# Side-chain changes in a minibinder against mycothiol acetyltransferase

The target was a bacterial mycothiol acetyltransferase.

Target sequence: MIMPLSAEDLGRVLEIERASFSDPWSLPSFESSLSFEDSCCWGWKENGLLNGYLIANACQDEMQILNVAVAPESRRHGIGHALLKHSIQWARNNQVGRIFLEVRSSNQAAIGLYRSFGFKPVYTRKKFYYDPVEDAYVMLLDLEGENEEAKSTGPDSQTG

Starting minibinder: MKRDFAYLFYDYEEKEYKALFQFKNGEYKAIPVEIIKDENGKLKARDVETGEILDVPSSYFYRER

Co-folded model of the target and the binder:
């Protein structure tokens, strides 16, 4: 079940973060995200146990997905897919027109997942990541293009 | 069309801020920008080449990893 993160979750969030990334976010960074007005902080919980999370910022018509992680023991159960699907559905319902994210250029599994939702690479940030140093692909999901295609194929498109 | 740039970031190699926008041919490119304060103290981005003040969502001045 996907639910908003709370301060009570942060101990478990840090466990997953440290297991997932060589350069993990700090506790203050997660605390700031929970209190930041434009943040969307979602967790995947089962039987009271948090096994994945997604942190995004959304302001005006744009969203940035900042951090996504799934507990190692819970991977391959579609948790990352569910979190991403939830964030995209939220974006559509909240007038977000574009979603950006960064991903290590070597992370083919994540890139494949993002492409399956329609994300496309649009820029490369050189040496963005550390441990090891690596480029990031900036990927974009353009939700406004989806709306325009849907309008052009429906009966309403004939009235213009 | 250089327009509502959507993605502001700091380029650590070139030690400057950049904003991403889509050109007419569909390619995305980043342009150098300066972070400035307006007359009310709010942070804004200025296109270094044209001087244009760019509308930047406040969430972009949030921390980077």
């Amino acid at each position: 079940m996907i639910m908003p993160l709370s301060a009570e979750d942060l101990g478990r969030v840090l466990e997953i973060e440290r297991a997932s990334f060589s350069d993990p976010w700090s506790l203050p960074s997660f605390e700031s995200s929970l209190s930041f007005e434009d943040s969307c902080c979602w967790g995947w919980k089962e039987n009271g146990l948090l096994n994945g999370y997604l942190i995004a910022n959304a302001c005006q018509d744009e969203m940035q997905i900042l951090n996504v992680a799934v507990a190692p023991e819970s991977r391959r159960h579609g948790i990352g897919h569910a979190l991403l699907k939830h964030s995209i559905q939220w974006a559509r319902n909240n007038q977000v027109g574009r979603i950006f994210l960064e991903v290590r250029s070597s992370n083919q599994a994540a890139i494949g997942l993002y492409r399956s939702f329609g994300f496309k690479p649009v820029y490369t940030r050189k040496k963005f990541y550390y441990d090891p140093v690596e480029d990031a692909y900036v990927m974009l999901l353009d939700l406004e293009g989806e709306n325009e295609e849907a309008k052009s194929t429906g009966p309403d498109s004939q009235t213009g | 069309m250089k327009r509502d740039f959507a993605y502001l970031f700091y380029d650590y190699e070139e030690k400057e801020y950049k904003a991403l926008f889509q050109f007419k041919n569909g390619e995305y490119k980043a342009i150098p920008v300066e972070i400035i304060k307006d007359e009310n103290g709010k942070l804004k981005a200025r296109d270094v080449e044209t001087g244009e003040i760019l509308d930047v969502p406040s969430s972009y001045f949030y921390r980077e990893r």

All structures and binding effects described here were predicted by computer, not measured.

1. After F9L, the interface with the target was predicted to be less stable. In the binder's first strand, F9 had rested against target Y123 and R125, whereas the leucine variant could not be placed reliably on the target. Leucine is hydrophobic but lacks a flat ring, which probably suits tyrosine and arginine neighbours better. The starting sequence remained the working design.

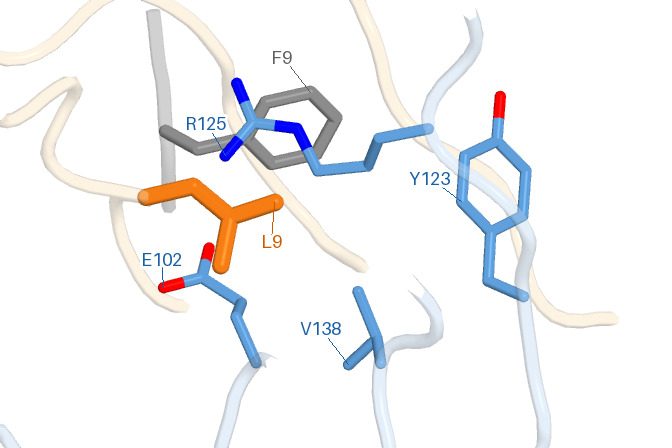
F9L, with the old side chain in gray, the new one in orange, and target E102, Y123, R125 and V138 in blue. The close-ups each come from a single predicted structure, whose polar contacts are dashed; the description keeps to bonds found in a majority of the models.

2. Once Y60T was made, the binder was expected to grip the target about as tightly as the working design did. Y60, in the binder's helix, had touched target E62 and Q64 and hydrogen-bonded to E62. The shorter threonine hardly reached either, but a new contact between binder Y12 and target F128 may have compensated. The change was not kept.

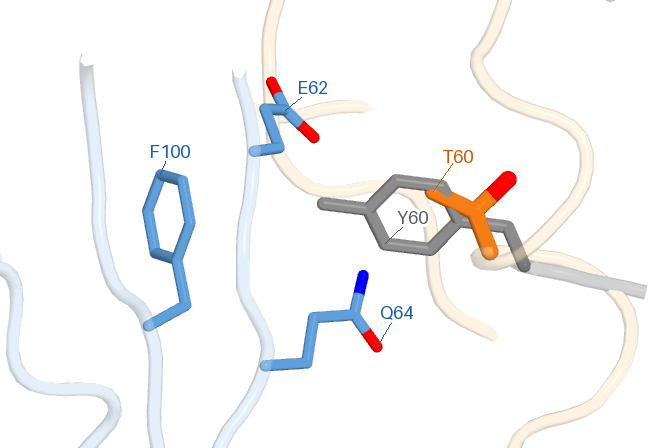
Y60T beside target E62, Q64 and F100.

3. With D4L+L20Q, the working design was predicted to remain the better binder. Loop residue D4 had only grazed target R98, while L20, in the second strand, had lain against target Y123. The variant had no dependable bound arrangement. A polar amide may be a poor substitute for leucine against that ring, although neither change was tested alone. Both were dropped.

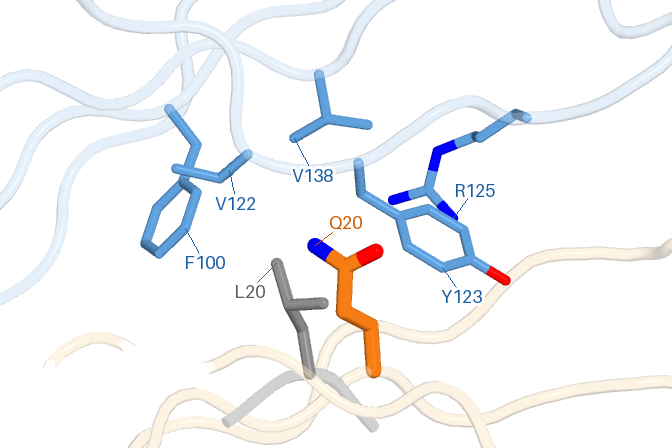
L20Q with target F100, V122, Y123, R125 and V138.

4. The modelled interface after Y7N+P57L+R65M was less stable. All three binder positions lay in loops. Y7 had contacted target F100 and V138 and hydrogen-bonded to E102, P57 had sat against target C59 and Q60, and R65 had touched target W25 and formed a salt bridge with E17. With no trustworthy complex for the variant, the loss could not be assigned to any one change, and none was kept.

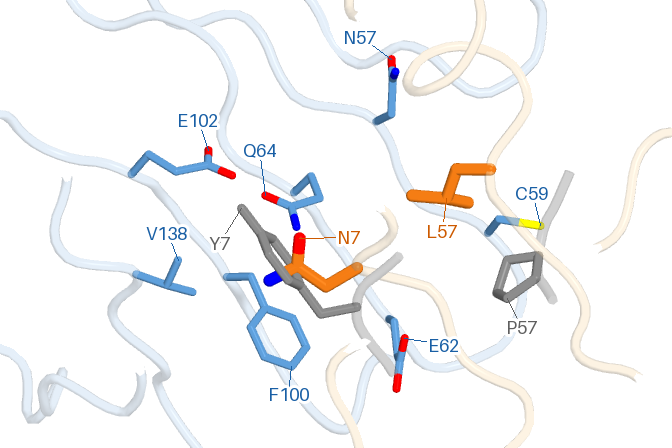
Y7N+P57L among target N57, C59, E62, Q64, F100, E102 and V138.

5. Once Y28V was made, the binder was predicted to hold the target more loosely. From the third strand, Y28 had reached target V122 and L140. Valine is probably too short to cover this hydrophobic patch, though the variant's placement was too uncertain to confirm that. Tyrosine stayed.

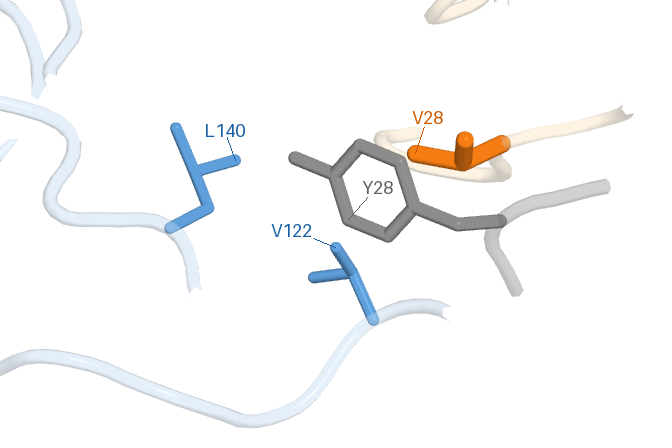
Y28V beside target V122 and L140.

6. With P57K, the working design was matched in predicted binding. The binder's loop gave up proline's contacts with target C59 and Q60, and the lysine formed salt bridges with target D61 and E62. Pairing with this acidic stretch apparently made up for the lost packing without surpassing it. The change was not carried forward.

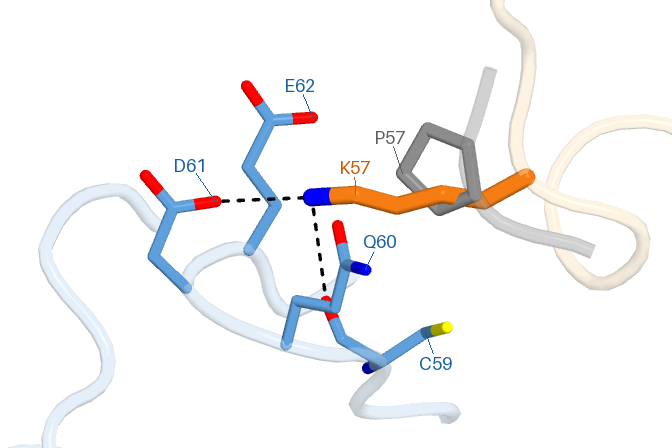
P57K with target C59, Q60, D61 and E62.

7. After E14D+R46K, the computed interface was about as stable as before. Neither binder position, one in a loop and the other in the fourth strand, made lasting contact with the target before or after, and both kept their charge. A backbone hydrogen bond appeared between binder F5 and target R98 without evident benefit. The working design was unchanged.

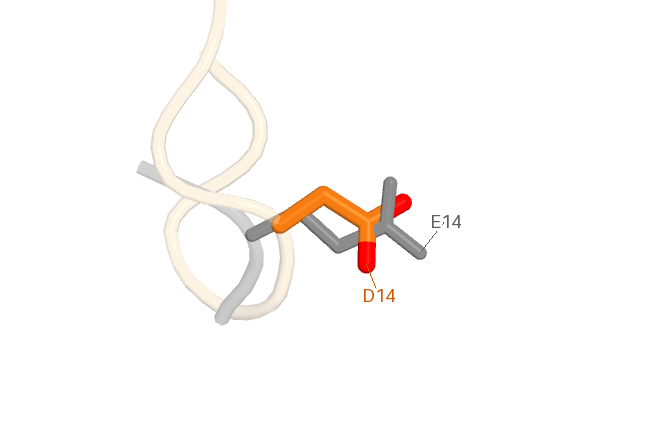
E14D, with no target residue near enough to draw.

8. Once F21A+F23L+V56K was made, the binder was expected to grip the target more tightly than the working design did. Positions 21 and 23, in the second strand, had no steady role at the interface in either form. Loop residue V56 had none either, but K56 formed a salt bridge with target D61. That pairing plausibly helped, even though the lysine approached the similarly charged target R98 and binder Y60 lost its packing against target Q64. The contributions were not separated, and all three changes entered the working design.

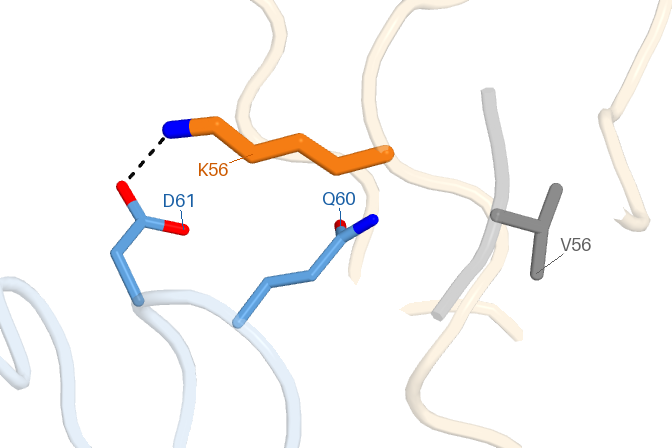
V56K beside target Q60 and D61.

9. With P32T, the variant was predicted to outperform the working design. Neither proline nor threonine at this third-strand position engaged the target consistently, but the binder shifted on the target. Threonine generally suits a strand better than proline, so the effect may have come through the backbone; direct contacts did not explain it. P32T was carried forward.

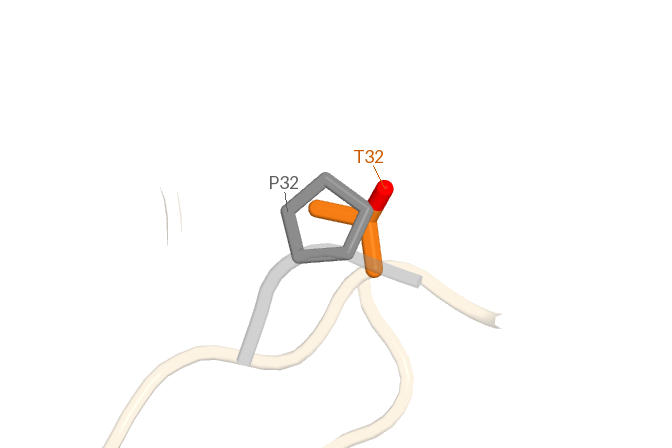
P32T, with no target residue close enough to show.

10. The interface after R46K alone was modelled to be about as stable as before. As in variant 7, neither side chain at this fourth-strand position held on to the target, so swapping one positive residue for another presumably altered little. Arginine was retained.

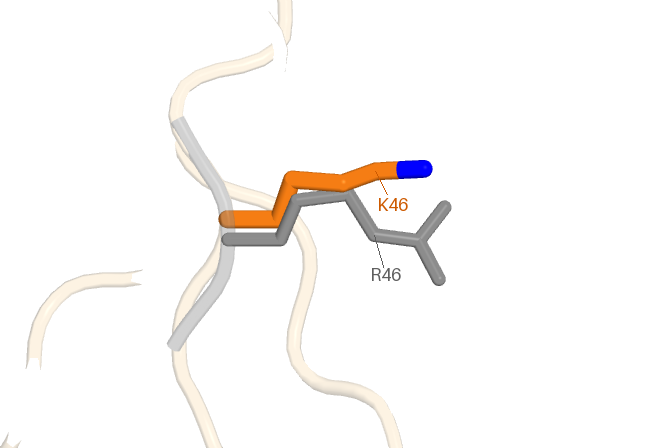
R46K, with no target residue within drawing distance.

11. Once Y7H+R63H was made, the binder's predicted grip was looser. In its loop, H7 preserved tyrosine's backbone hydrogen bond to target E62, its hydrogen bond to E102 and its packing with F100 and V138, and it also engaged target Q64. However, it lost target R125 entirely and no longer packed against E102, perhaps because histidine is shorter. Binder loop position 63 also lost faint contacts with target N57, C59 and Q64, so Y7H could not take sole blame. Binder E13 gained a salt bridge with target K127, but the variant was set aside.

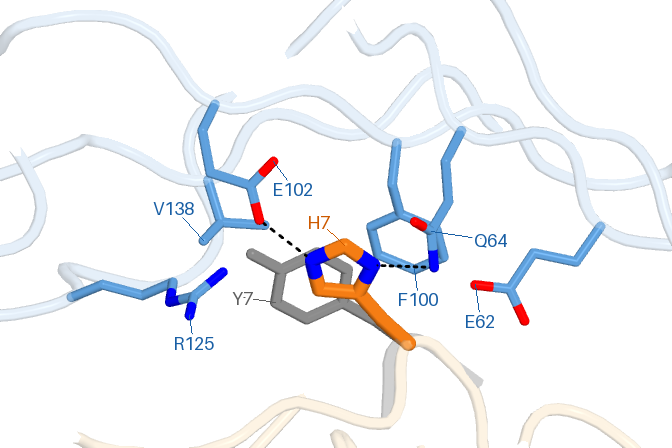
Y7H among target E62, Q64, F100, E102, R125 and V138.

12. With F9Q, the working design was predicted to be the better binder by far. F9 had again been lying against target Y123 and R125, and the glutamine variant had no convincing bound position. Since leucine had also fared worse here, this site seemed to need an aromatic face more than hydrophobicity alone. Phenylalanine stayed.

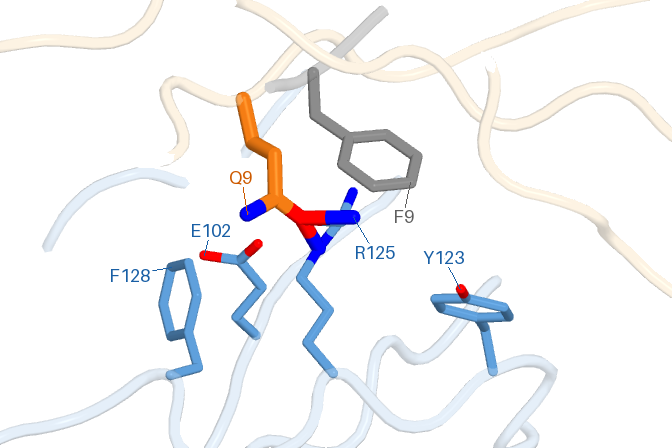
F9Q with target E102, Y123, R125 and F128.

13. After E64L, the computed interface was more stable. This loop position near the binder's end made no persistent target contact as either residue, but the binder settled differently. Binder S59, R63 and R65 gained hydrogen bonds to target D38, S33 and Q64, respectively, and binder K56 was no longer close to target R98. Removing a negative charge may have let this segment sit better on a partly acidic surface. E64L joined the working design.

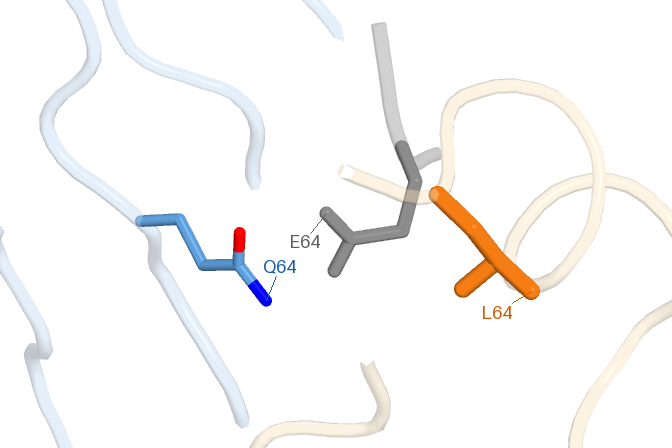
Binder change E64L beside target Q64.

14. Once A6N+E13V+K18E was made, the binder was expected to hold the target far more loosely. Loop residue A6 had fitted against target F100. E13, also in a loop, had brushed target K126 and K127, and K18, in the second strand, had brushed target Y123. Asparagine may be too large or polar for alanine's place, but the changes came together and yielded no reliable complex. All were discarded.

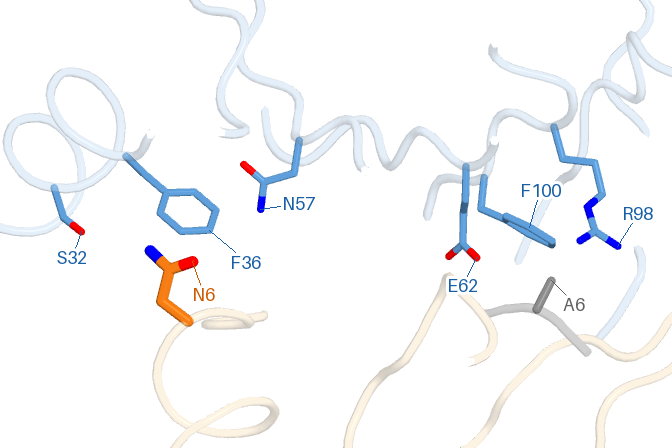
A6N, with the variant laid onto the earlier design's pose, among target S32, F36, N57, E62, R98 and F100.

15. With F5L+A30S, the working design was outperformed in predicted binding. In the third strand, S30 kept alanine's contact with target Y123 and added a hydrogen bond to it. Loop position 5 only skimmed target R98 before and after. Elsewhere, binder S59 gained packing and a hydrogen bond with target E37, while binder D4 lost a salt bridge with target R98. Neither change could be credited alone, and both were kept.

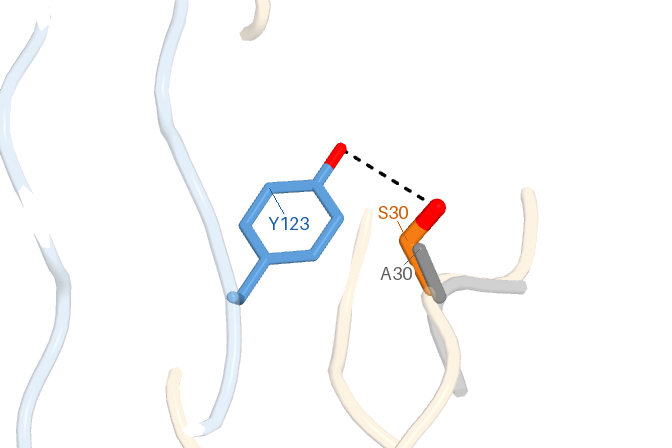
A30S beside target Y123.

16. The interface after K56H was predicted to be far less stable. The loop's salt bridge with target D61 became a hydrogen bond. Binder Y28 also lost its hydrogen bond to target R98, and binder P57 and S59 lost packing with target C59 and F36, respectively, although binder D4 regained its salt bridge with target R98. Histidine is shorter and mostly neutral, which suggests that lysine's reach and charge helped seat the binder. K56 stayed.

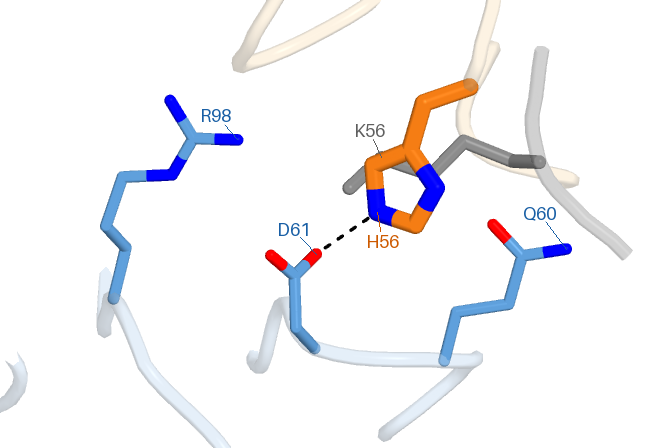
K56H, with the old binder laid onto the new pose, near target Q60, D61 and R98.

17. Once E27D+S30A+R46K was made, the modelled grip was about as tight as the working design's. Strand positions 27 and 46 still had no regular target partner. A30 remained against target Y123 without serine's hydrogen bond, which suggests that this bond was not the main source of the gain in variant 15. None of these changes was adopted.

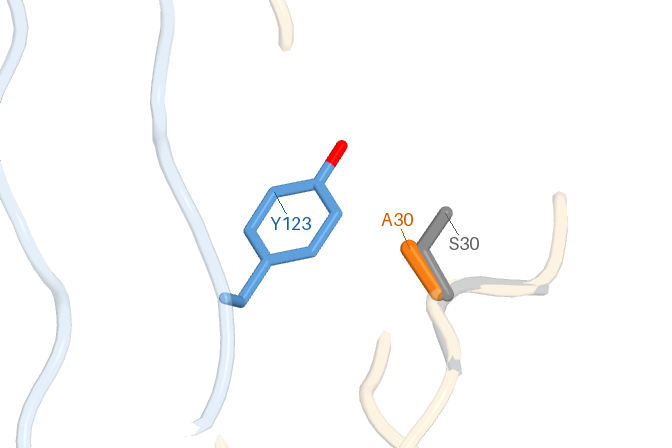
S30A next to target Y123.

18. With P57V, the working design was predicted to remain much the better binder. Valine lost the loop's contacts with target C59 and Q60, and binder S59 let go of target E37 and D38. Binder D4 regained its salt bridge with target R98, but binder K56 came near that same positive residue. Proline may have shaped the loop leading into the helix. Lysine had offered salt bridges in exchange on an earlier design, whereas valine found no partner. Proline was retained.

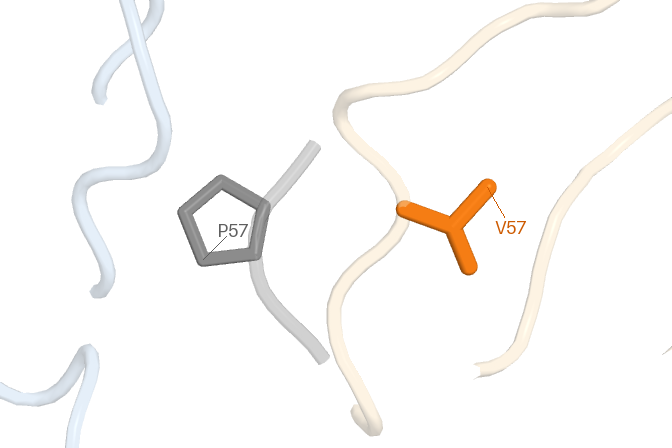
P57V, with the old binder laid onto the new pose and no target residue near enough to draw.

The best design overall was variant 15, which carried F5L+F21A+F23L+A30S+P32T+V56K+E64L relative to the start. It was predicted to bind far better than the starting minibinder, and its interface was modelled with confidence.

Final sequence: MKRDLAYLFYDYEEKEYKALAQLKNGEYKSITVEIIKDENGKLKARDVETGEILDKPSSYFYRLR

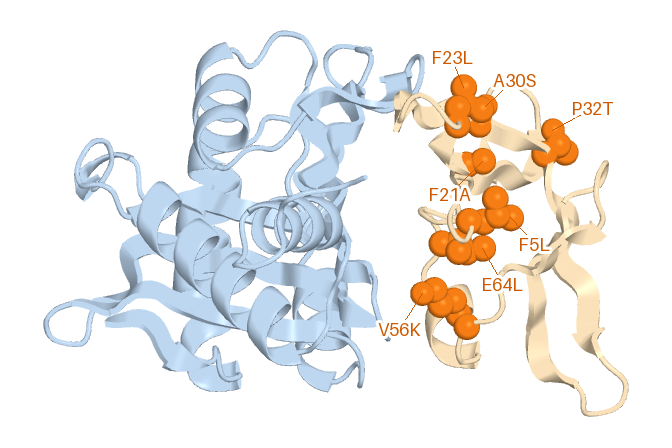
The whole final complex, with the target in pale blue, the binder in pale orange, and side chains that differ from the start as orange spheres.

Against this target, the predictions favored aromatic and hydrophobic side chains on the binder's strands: F9 against target Y123 and R125, and Y28 over target V122 and L140. Combined changes gave less direct support to binder L20 against target Y123, a small A6 against target F100, and a Y7 long enough to hydrogen-bond to target E102 and R125. Binder position 30 accepted either alanine or serine.

At the target's acidic loop, the predictions favored a long, positive side chain at binder position 56 to pair with target D61, followed by P57 against target C59 and Q60. Polar binder residues S59, R63 and R65 extended the interface, while T32 and L64 appeared to help indirectly. The changes to avoid, by these predictions, were removing the ring at binder position 9 or 28, replacing K56 with a shorter, mostly neutral residue, and giving up P57 for a side chain that made no contact in return.